A tyrosine at the very end of the target chain marks this site, lying against the first binding loop (CDR1) of a nanobody. The target is a DUF3768 domain-containing protein from Maricaulis. All structures and effects described here come from computation, and none is measured by experiment.

Target sequence: MSPRLSRSERIAKLNDQLRARVGLPVFLGANEPDLGMVIMTRGVTSLTPEQILEAWMQVRRFSDFSDGNNPYGERDFGGFSIEGVGRVFWKIDYYADSTCSAGSEDPADPARSYRVLTIMLADEY

Starting nanobody: QVQLQESGGGLVQAGGSLRLTCALSERDFRISSLGWFRQPPGKEREFVASLNLITGITHYTDSVKGRFTISRDNAENTLYLQMNSLKTEDTAVYYCAAKLRSGPLTEEYYDYWGQGTQVTVSS

Modelled complex:
């Protein structure tokens, strides 16, 4: 019997699933919902290939969540440093659908939400 | 924690213009969007406008579309609300607010609030 997950933990698990795909090829199965997309800002796309790979790895492996950066338990934001670059942030936003014209009313349901994970430099913010 | 301070309110004639300012005490990279709410006399606080800091997308309540413009000066860490063609119905205390998580543009999803600035529109 699986334990019952809170709404925040259900949202966080979906965010983890999208984050785990950063920088990796993704092929959706027949019944897998499209979770969303990953965007890199101009500053991030201008980094060297090695720095971009480092950024992708650090987003995938990020686990340094605290009450300060994760007050709602959704695991939707994080930051890290890259040598030669400085501070890099990632953030997940939830939209109703892939047009990204309105926020999702139910981010815990992957069929009713479309995520945008953005990787950006601190100085672009 | 970031603190928000509104200014620029006052008394203005109907049809006039006013620009509200919201100064943020520090740069908080957790903030996903900034917004303005207002509380008319004897009514509940209501959404006015929002600006997503990552995408730049704005939203406005219907009664202010075409008259109000939300904007941000990133260098000064300051949010603005330009209010044109003011009506007596726009009379309210205006609040700026900051939202950490993505989600609805309703009051309960905003984490940090200013103290408010009074806008009074006379006929």
């Amino acid at each position: 019997m699986s334990p019952r997950l809170s709404r925040s933990e259900r949202i966080a698990k979906l965010n983890d699933q999208l984050r785990a795909r950063v920088g990796l090829p993704v092929f959706l199965g027949a019944n897998e919902p499209d979770l969303g997309m990953v965007i890199m800002t101009r500053g991030v796309t201008s980094l060297t290939p090695e720095q971009i790979l480092e950024a992708w790895m650090q987003v995938r492996r990020f686990s340094d969540f605290s009450d300060g950066n994760n007050p709602y338990g959704e695991r939707d934001f994080g930051g890290f440093s890259i040598e030669g670059v400085g501070r890099v942030f990632w953030k997940i936003d939830y939209y109703a659908d892939s047009t990204c014209s309105a926020g999702s009313e139910d981010p815990a349901d992957p069929a009713r939400s479309y995520r945008v994970l953005t990787i950006m430099l601190a100085d672009e913010y | 924690q970031v603190q928000l301070q509104e200014s620029g309110g006052g008394l203005v004639q109907a049809g006039g213009s006013l620009r509200l300012t919201c100064a943020l005490s520090e740069r908080d990279f957790r903030i996903s969007s900034l917004g303005w709410f207002r509380q008319p006399p004897g009514k509940e606080r209501e959404f006015v406008a929002s600006l997503n800091l990552i995408t730049g997308i704005t939203h406005y309540t219907d009664s202010v579309k075409g008259r109000f413009t939300i904007s941000r000066d990133n260098a000064e860490n300051t949010l603005y609300l330009q209010m044109n063609s003011l009506k007596t119905e726009d009379t309210a205390v205006y609040y700026c607010a900051a939202k950490l998580r993505s989600g609805p543009l309703t009051e309960e999803y905003y984490d940090y609030w200013g103290q408010g600035t009074q806008v009074t529109v006379s006929s």

Numbering is sequential along each chain and follows no antibody scheme. At the start, that tyrosine, target Tyr125, hydrogen-bonds with the backbone of binder Asp28 and Ile31, while binder Phe29 rests against target Phe77, Phe89, Ala122 and Tyr125. CDR2 meets the target's strands, and CDR3 reaches both strands and loops. Each step makes one substitution in the incumbent, the best design so far.

T55V, in CDR2, is predicted to be harmless but brings no gain. Binder Thr55 only grazes target Tyr95, whereas the similarly sized valine packs against it. The added nonpolar contact makes no evident difference, and the starting design remains the incumbent.

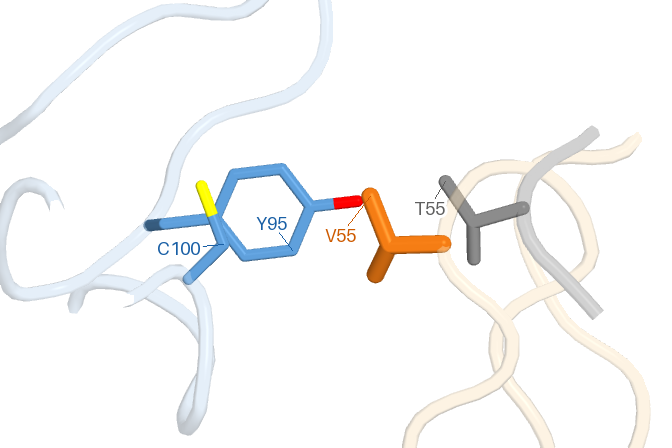
T55V beside target Tyr95 and Cys100, with the old side chain gray, the new one orange and target residues blue. In every panel, a dashed line is a polar contact in that particular model; the text follows the consensus of the predictions, so the two can differ.

D111W, in CDR3, gives a large predicted loss. Binder Asp111 hydrogen-bonds to target Tyr72 and lies against it, but with tryptophan the nanobody cannot be placed reliably. Losing that bond, or forcing a large ring into a small polar position, may be responsible. Aspartate stays.

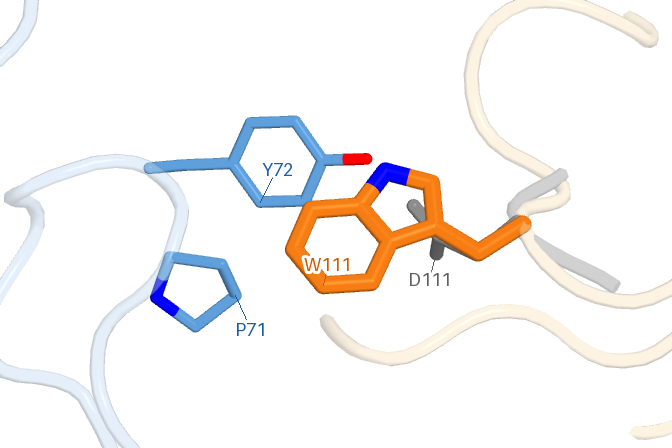
D111W laid onto the earlier design's pose, with target Pro71 and Tyr72.

L105W, in CDR3, is predicted to strengthen binding. Binder Leu105 has no consistent partner, while tryptophan reaches Ala102 in a target loop. Elsewhere, binder framework residue Asn74 meets target Tyr125, the backbone bonds from binder Asp28 and Ile31 to that tyrosine disappear, and binder Ser32 leaves target Lys91. The new loop contact may contribute, though these wider shifts blur the cause. This variant becomes the incumbent.

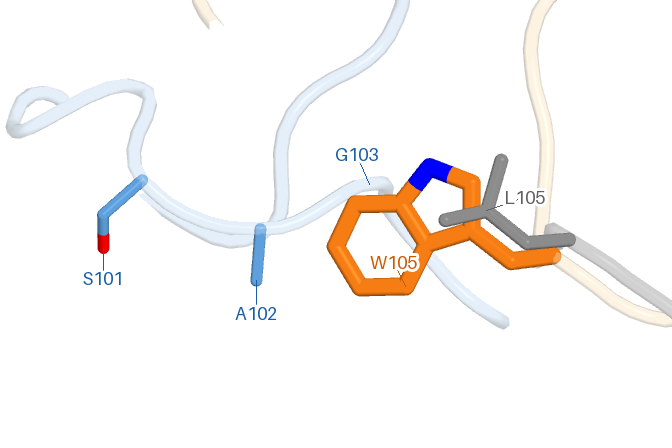
L105W with target Ser101, Ala102 and Gly103.

With R27Y, in CDR1, predicted binding is much weaker. In the incumbent, binder Arg27 hydrogen-bonds to the backbone of target Tyr125; the variant yields no dependable model of the complex. A flexible, positive side chain plausibly suits the end of the target chain better than a rigid ring does, and arginine is retained.

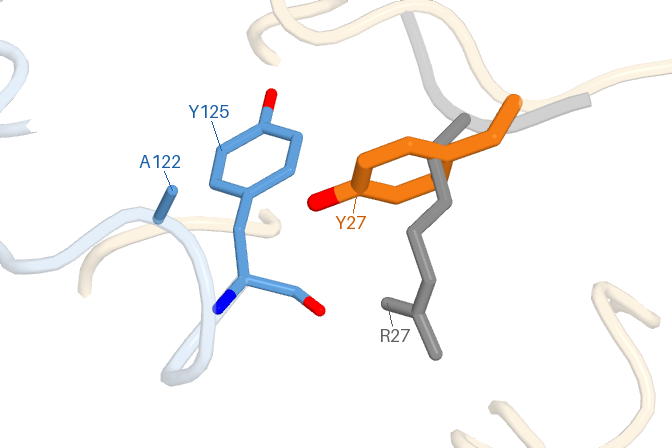
R27Y with target Ala122 and Tyr125.

P104Q, in CDR3, leaves predicted binding about the same. Glutamine lies against target Glu105 just as proline does. Around target Tyr125, binder Asp28 and Ile31 regain their backbone bonds, while Phe29 loses its own and Asn74 loses contact. The exchange brings no net benefit, so the incumbent stands.

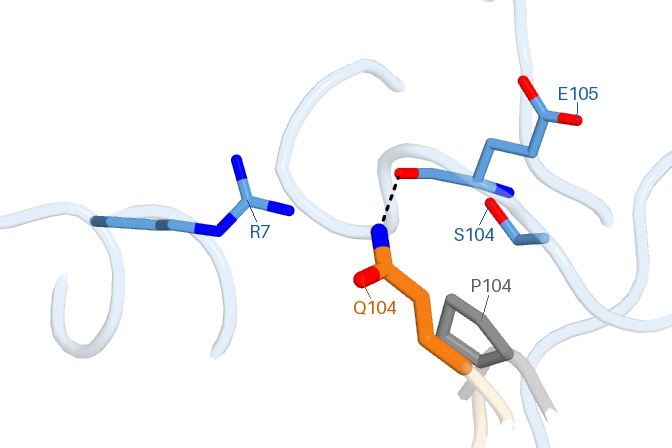
P104Q with target Arg7, Ser104 and Glu105.

G103S, in CDR3, is expected to reduce affinity sharply. The binder's glycine skims target Gly103 and Ser104, and serine makes similarly faint contact with target Tyr94, Ser104 and Pro107. Binder Arg30 even gains packing against target Gly68 and Asn69, so the contacts do not explain the loss. The loop may need a backbone shape that glycine adopts more easily, and serine is not kept.

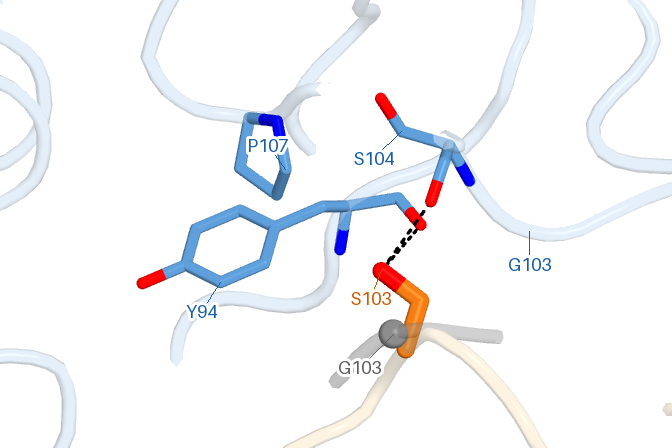
G103S with target Tyr94, Gly103, Ser104 and Pro107.

P104V is predicted to be neutral. Valine gives up proline's contact with target Glu105 and only brushes target Ser104, while binder Arg30 gains a backbone hydrogen bond to target Lys91 and binder Arg101 packs against target Glu74. Together with the glutamine step, this suggests that position 104 is tolerant. Proline stays.

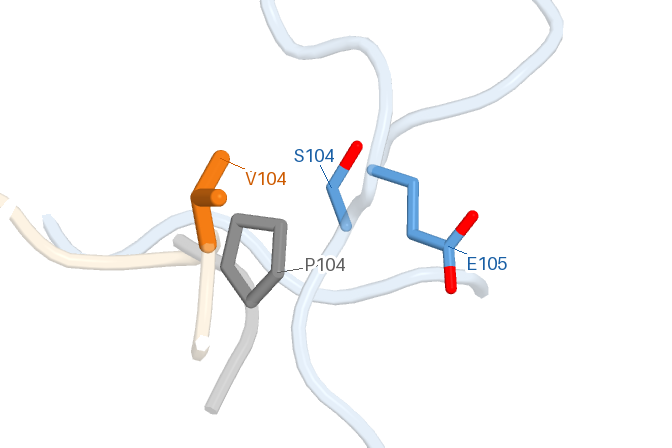
P104V with target Ser104 and Glu105.

S102G, in CDR3, brings a predicted gain. Binder Ser102 sits against target Asp93 and Tyr94 and hydrogen-bonds to the latter's backbone, whereas glycine has only glancing contact there. Binder Asp28 and Ile31 recover their backbone bonds to target Tyr125, and binder Leu53 now touches it. In return, the binder loses the Phe29 backbone bond and Asn74 contact there, as well as the Pro104 contact with target Glu105. Removing the side chain perhaps lets the nanobody settle better overall. Gly102 joins Trp105 in the incumbent.

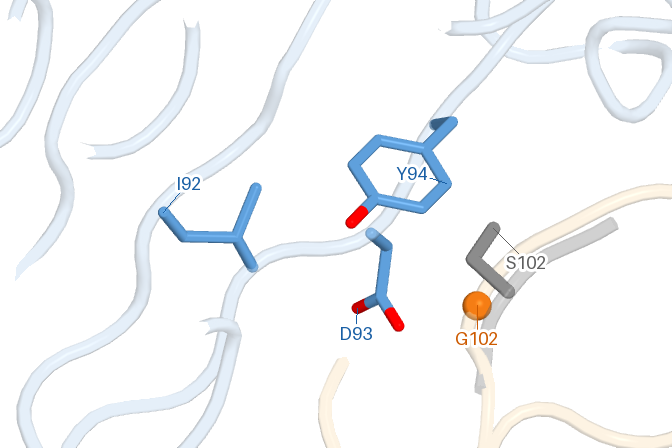
S102G with target Ile92, Asp93 and Tyr94.

W105Y makes no appreciable difference to predicted binding. Binder Trp105 now covers target Ser101 and Ala102; tyrosine meets target Gly103 instead, and binder Pro104 returns to target Glu105. Either ring appears acceptable along this loop, and the incumbent keeps tryptophan.

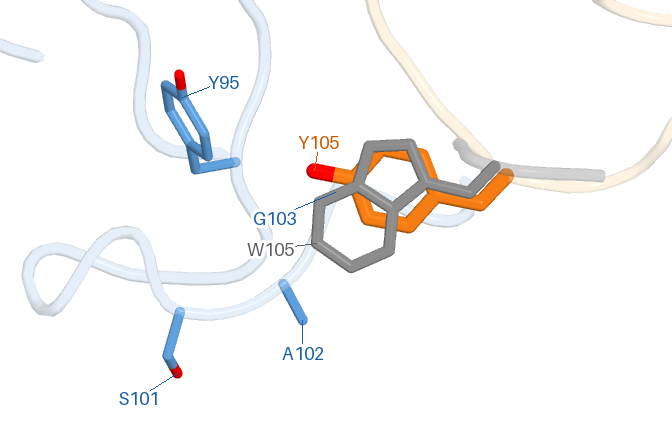
W105Y with target Tyr95, Ser101, Ala102 and Gly103.

Y109R, in CDR3, is predicted to be very harmful. Binder Tyr109 has only marginal contact with target Arg7, yet the arginine variant has no trustworthy bound arrangement. Repulsion between the two arginines is one possible cause, and loss of a ring that supports CDR3 is another. The substitution is dropped.

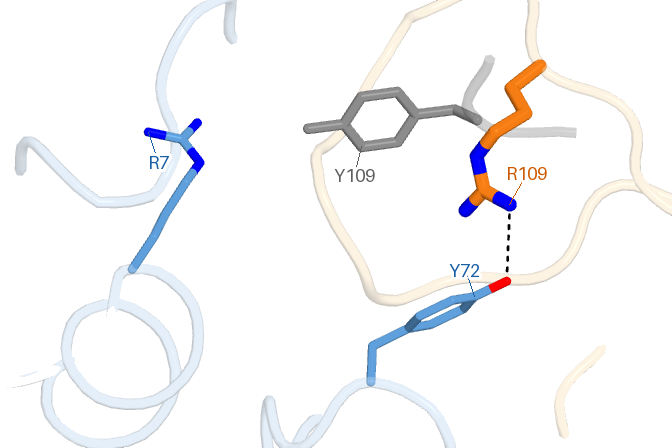
Y109R with target Arg7 and Tyr72.

L100D, in CDR3, is predicted to weaken binding greatly. Leucine and aspartate both make a backbone hydrogen bond to target Lys91, and the variant adds contacts elsewhere with target Asn69 and Pro107, so lost contacts are not the explanation. A negative charge may be costly to bury at a site that includes target Glu74, Asp76 and Asp93. Leucine remains.

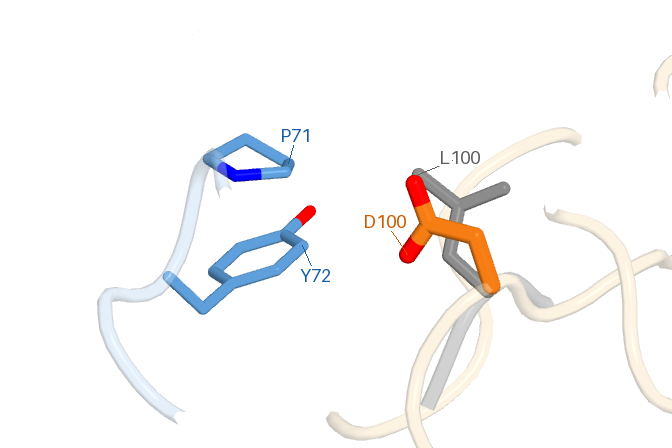
L100D with target Pro71 and Tyr72.

L100Y is expected to leave affinity essentially unchanged. Tyrosine preserves the backbone bond to target Lys91 and adds packing against target Pro71, without displacing the incumbent. Position 100 thus accepts two sizeable uncharged side chains, which fits the idea that aspartate's charge is the difficulty.

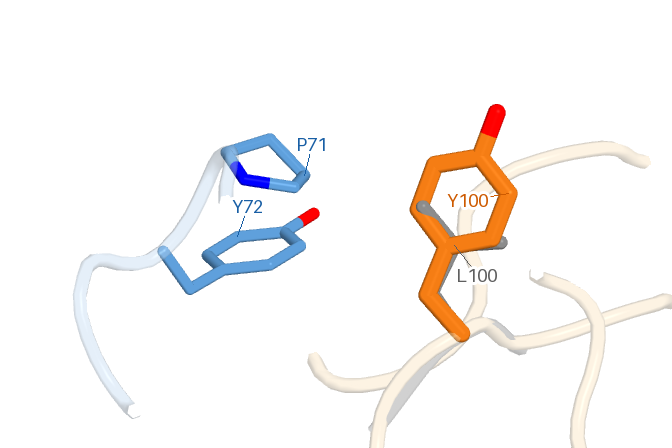
L100Y with target Pro71 and Tyr72.

T55K produces a large predicted loss. In this incumbent, binder Thr55 hydrogen-bonds to target Tyr95, while lysine extends to target Ile39 instead. Valine cannot make that side-chain bond either and is tolerated in the starting design, so lysine's length or charge is the likelier problem. Threonine is kept.

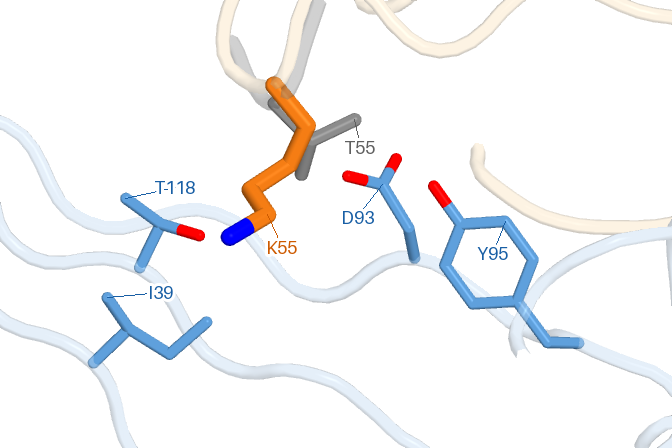
T55K with target Ile39, Asp93, Tyr95 and Thr118.

With I54F, in CDR2, predicted binding is much stronger. Binder Ile54 contacts target Lys91, Thr118 and Met120; phenylalanine keeps these partners and also reaches target Phe77 and Tyr125. Packing appears as well between binder Thr55 and target Val116, binder Ile57 and target Cys100, and binder Asn74 and target Tyr125. The larger ring probably fills space over the strands and joins the aromatic cluster around binder Phe29. It is carried forward into the incumbent.

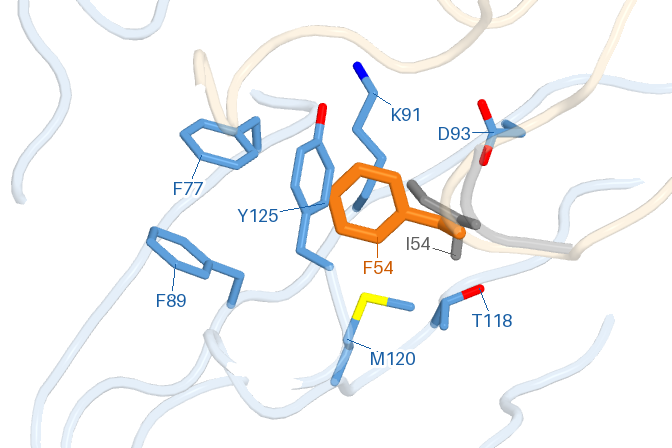
I54F with target Phe77, Phe89, Lys91, Asp93, Thr118, Met120 and Tyr125.

L53M, in CDR2, is predicted to be neither helpful nor harmful. Methionine lies against target Tyr125 as leucine does, although binder Asn74 loses its contact there. The two hydrophobic side chains seem to serve equally, and the incumbent is unchanged.

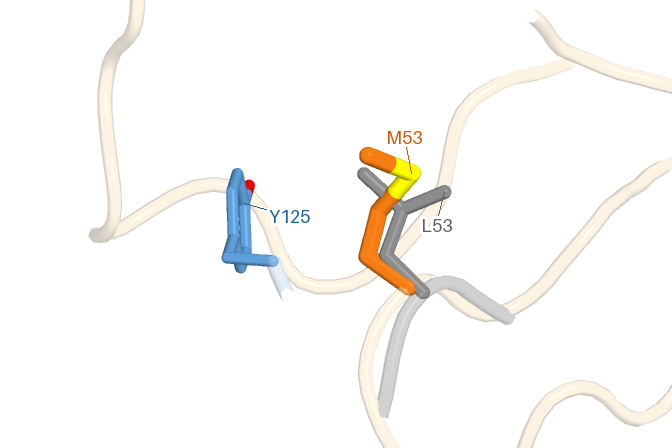
L53M with target Tyr125.

After W105V, predicted binding holds about level. Valine loses tryptophan's contact with target Ala102 and finds no stable partner, but binder His59 gains packing against target Tyr95 and Ala102. That may compensate, or the large ring may matter less in this background than when it replaced leucine. Tryptophan stays.

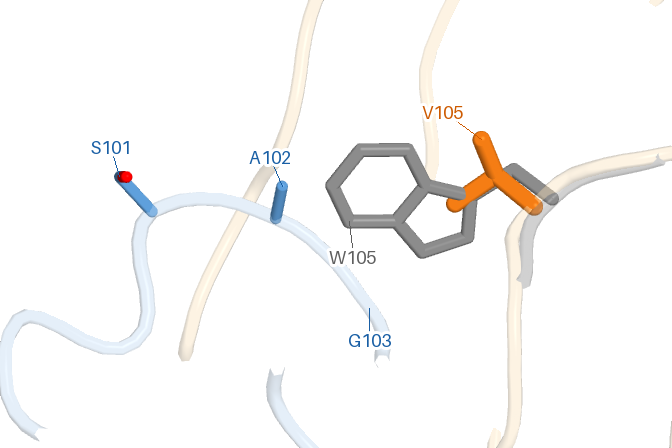
W105V with target Ser101, Ala102 and Gly103.

The best design overall carries I54F, S102G and L105W. Its interface is modelled with confidence, and its predicted binding is much stronger than that of the starting nanobody.

Final sequence: QVQLQESGGGLVQAGGSLRLTCALSERDFRISSLGWFRQPPGKEREFVASLNLFTGITHYTDSVKGRFTISRDNAENTLYLQMNSLKTEDTAVYYCAAKLRGGPWTEEYYDYWGQGTQVTVSS

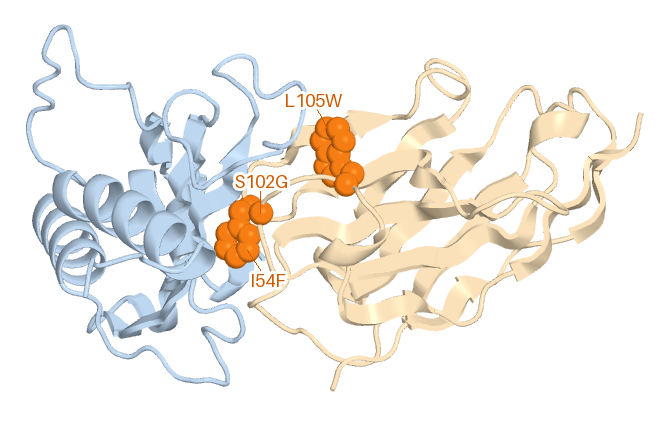
The whole final complex, with the target pale blue, the binder pale orange and the side chains that differ from the start as orange spheres.

Against this target, the predictions favor aromatic packing around target Phe77 and Tyr125, supplied by binder Phe29 and Phe54, with the latter also covering target Lys91, Thr118 and Met120. They favor surrounding that terminal tyrosine with binder Arg27, CDR1 backbone hydrogen bonds and a hydrophobic residue such as leucine or methionine at position 53. Binder position 55 does best with a compact, uncharged side chain beside target Tyr95.

In the binder's CDR3, the predictions favor glycine at 102 and 103, leucine or tyrosine at 100, tyrosine at 109, and aspartate at 111 facing target Tyr72. Position 104 is permissive, and tryptophan improves on leucine at 105, although tyrosine and valine match it in later designs. The changes to avoid are new charges such as lysine at 55, aspartate at 100 and arginine at 109, large rings in place of Arg27 or Asp111, and even a side chain as small as serine at 103.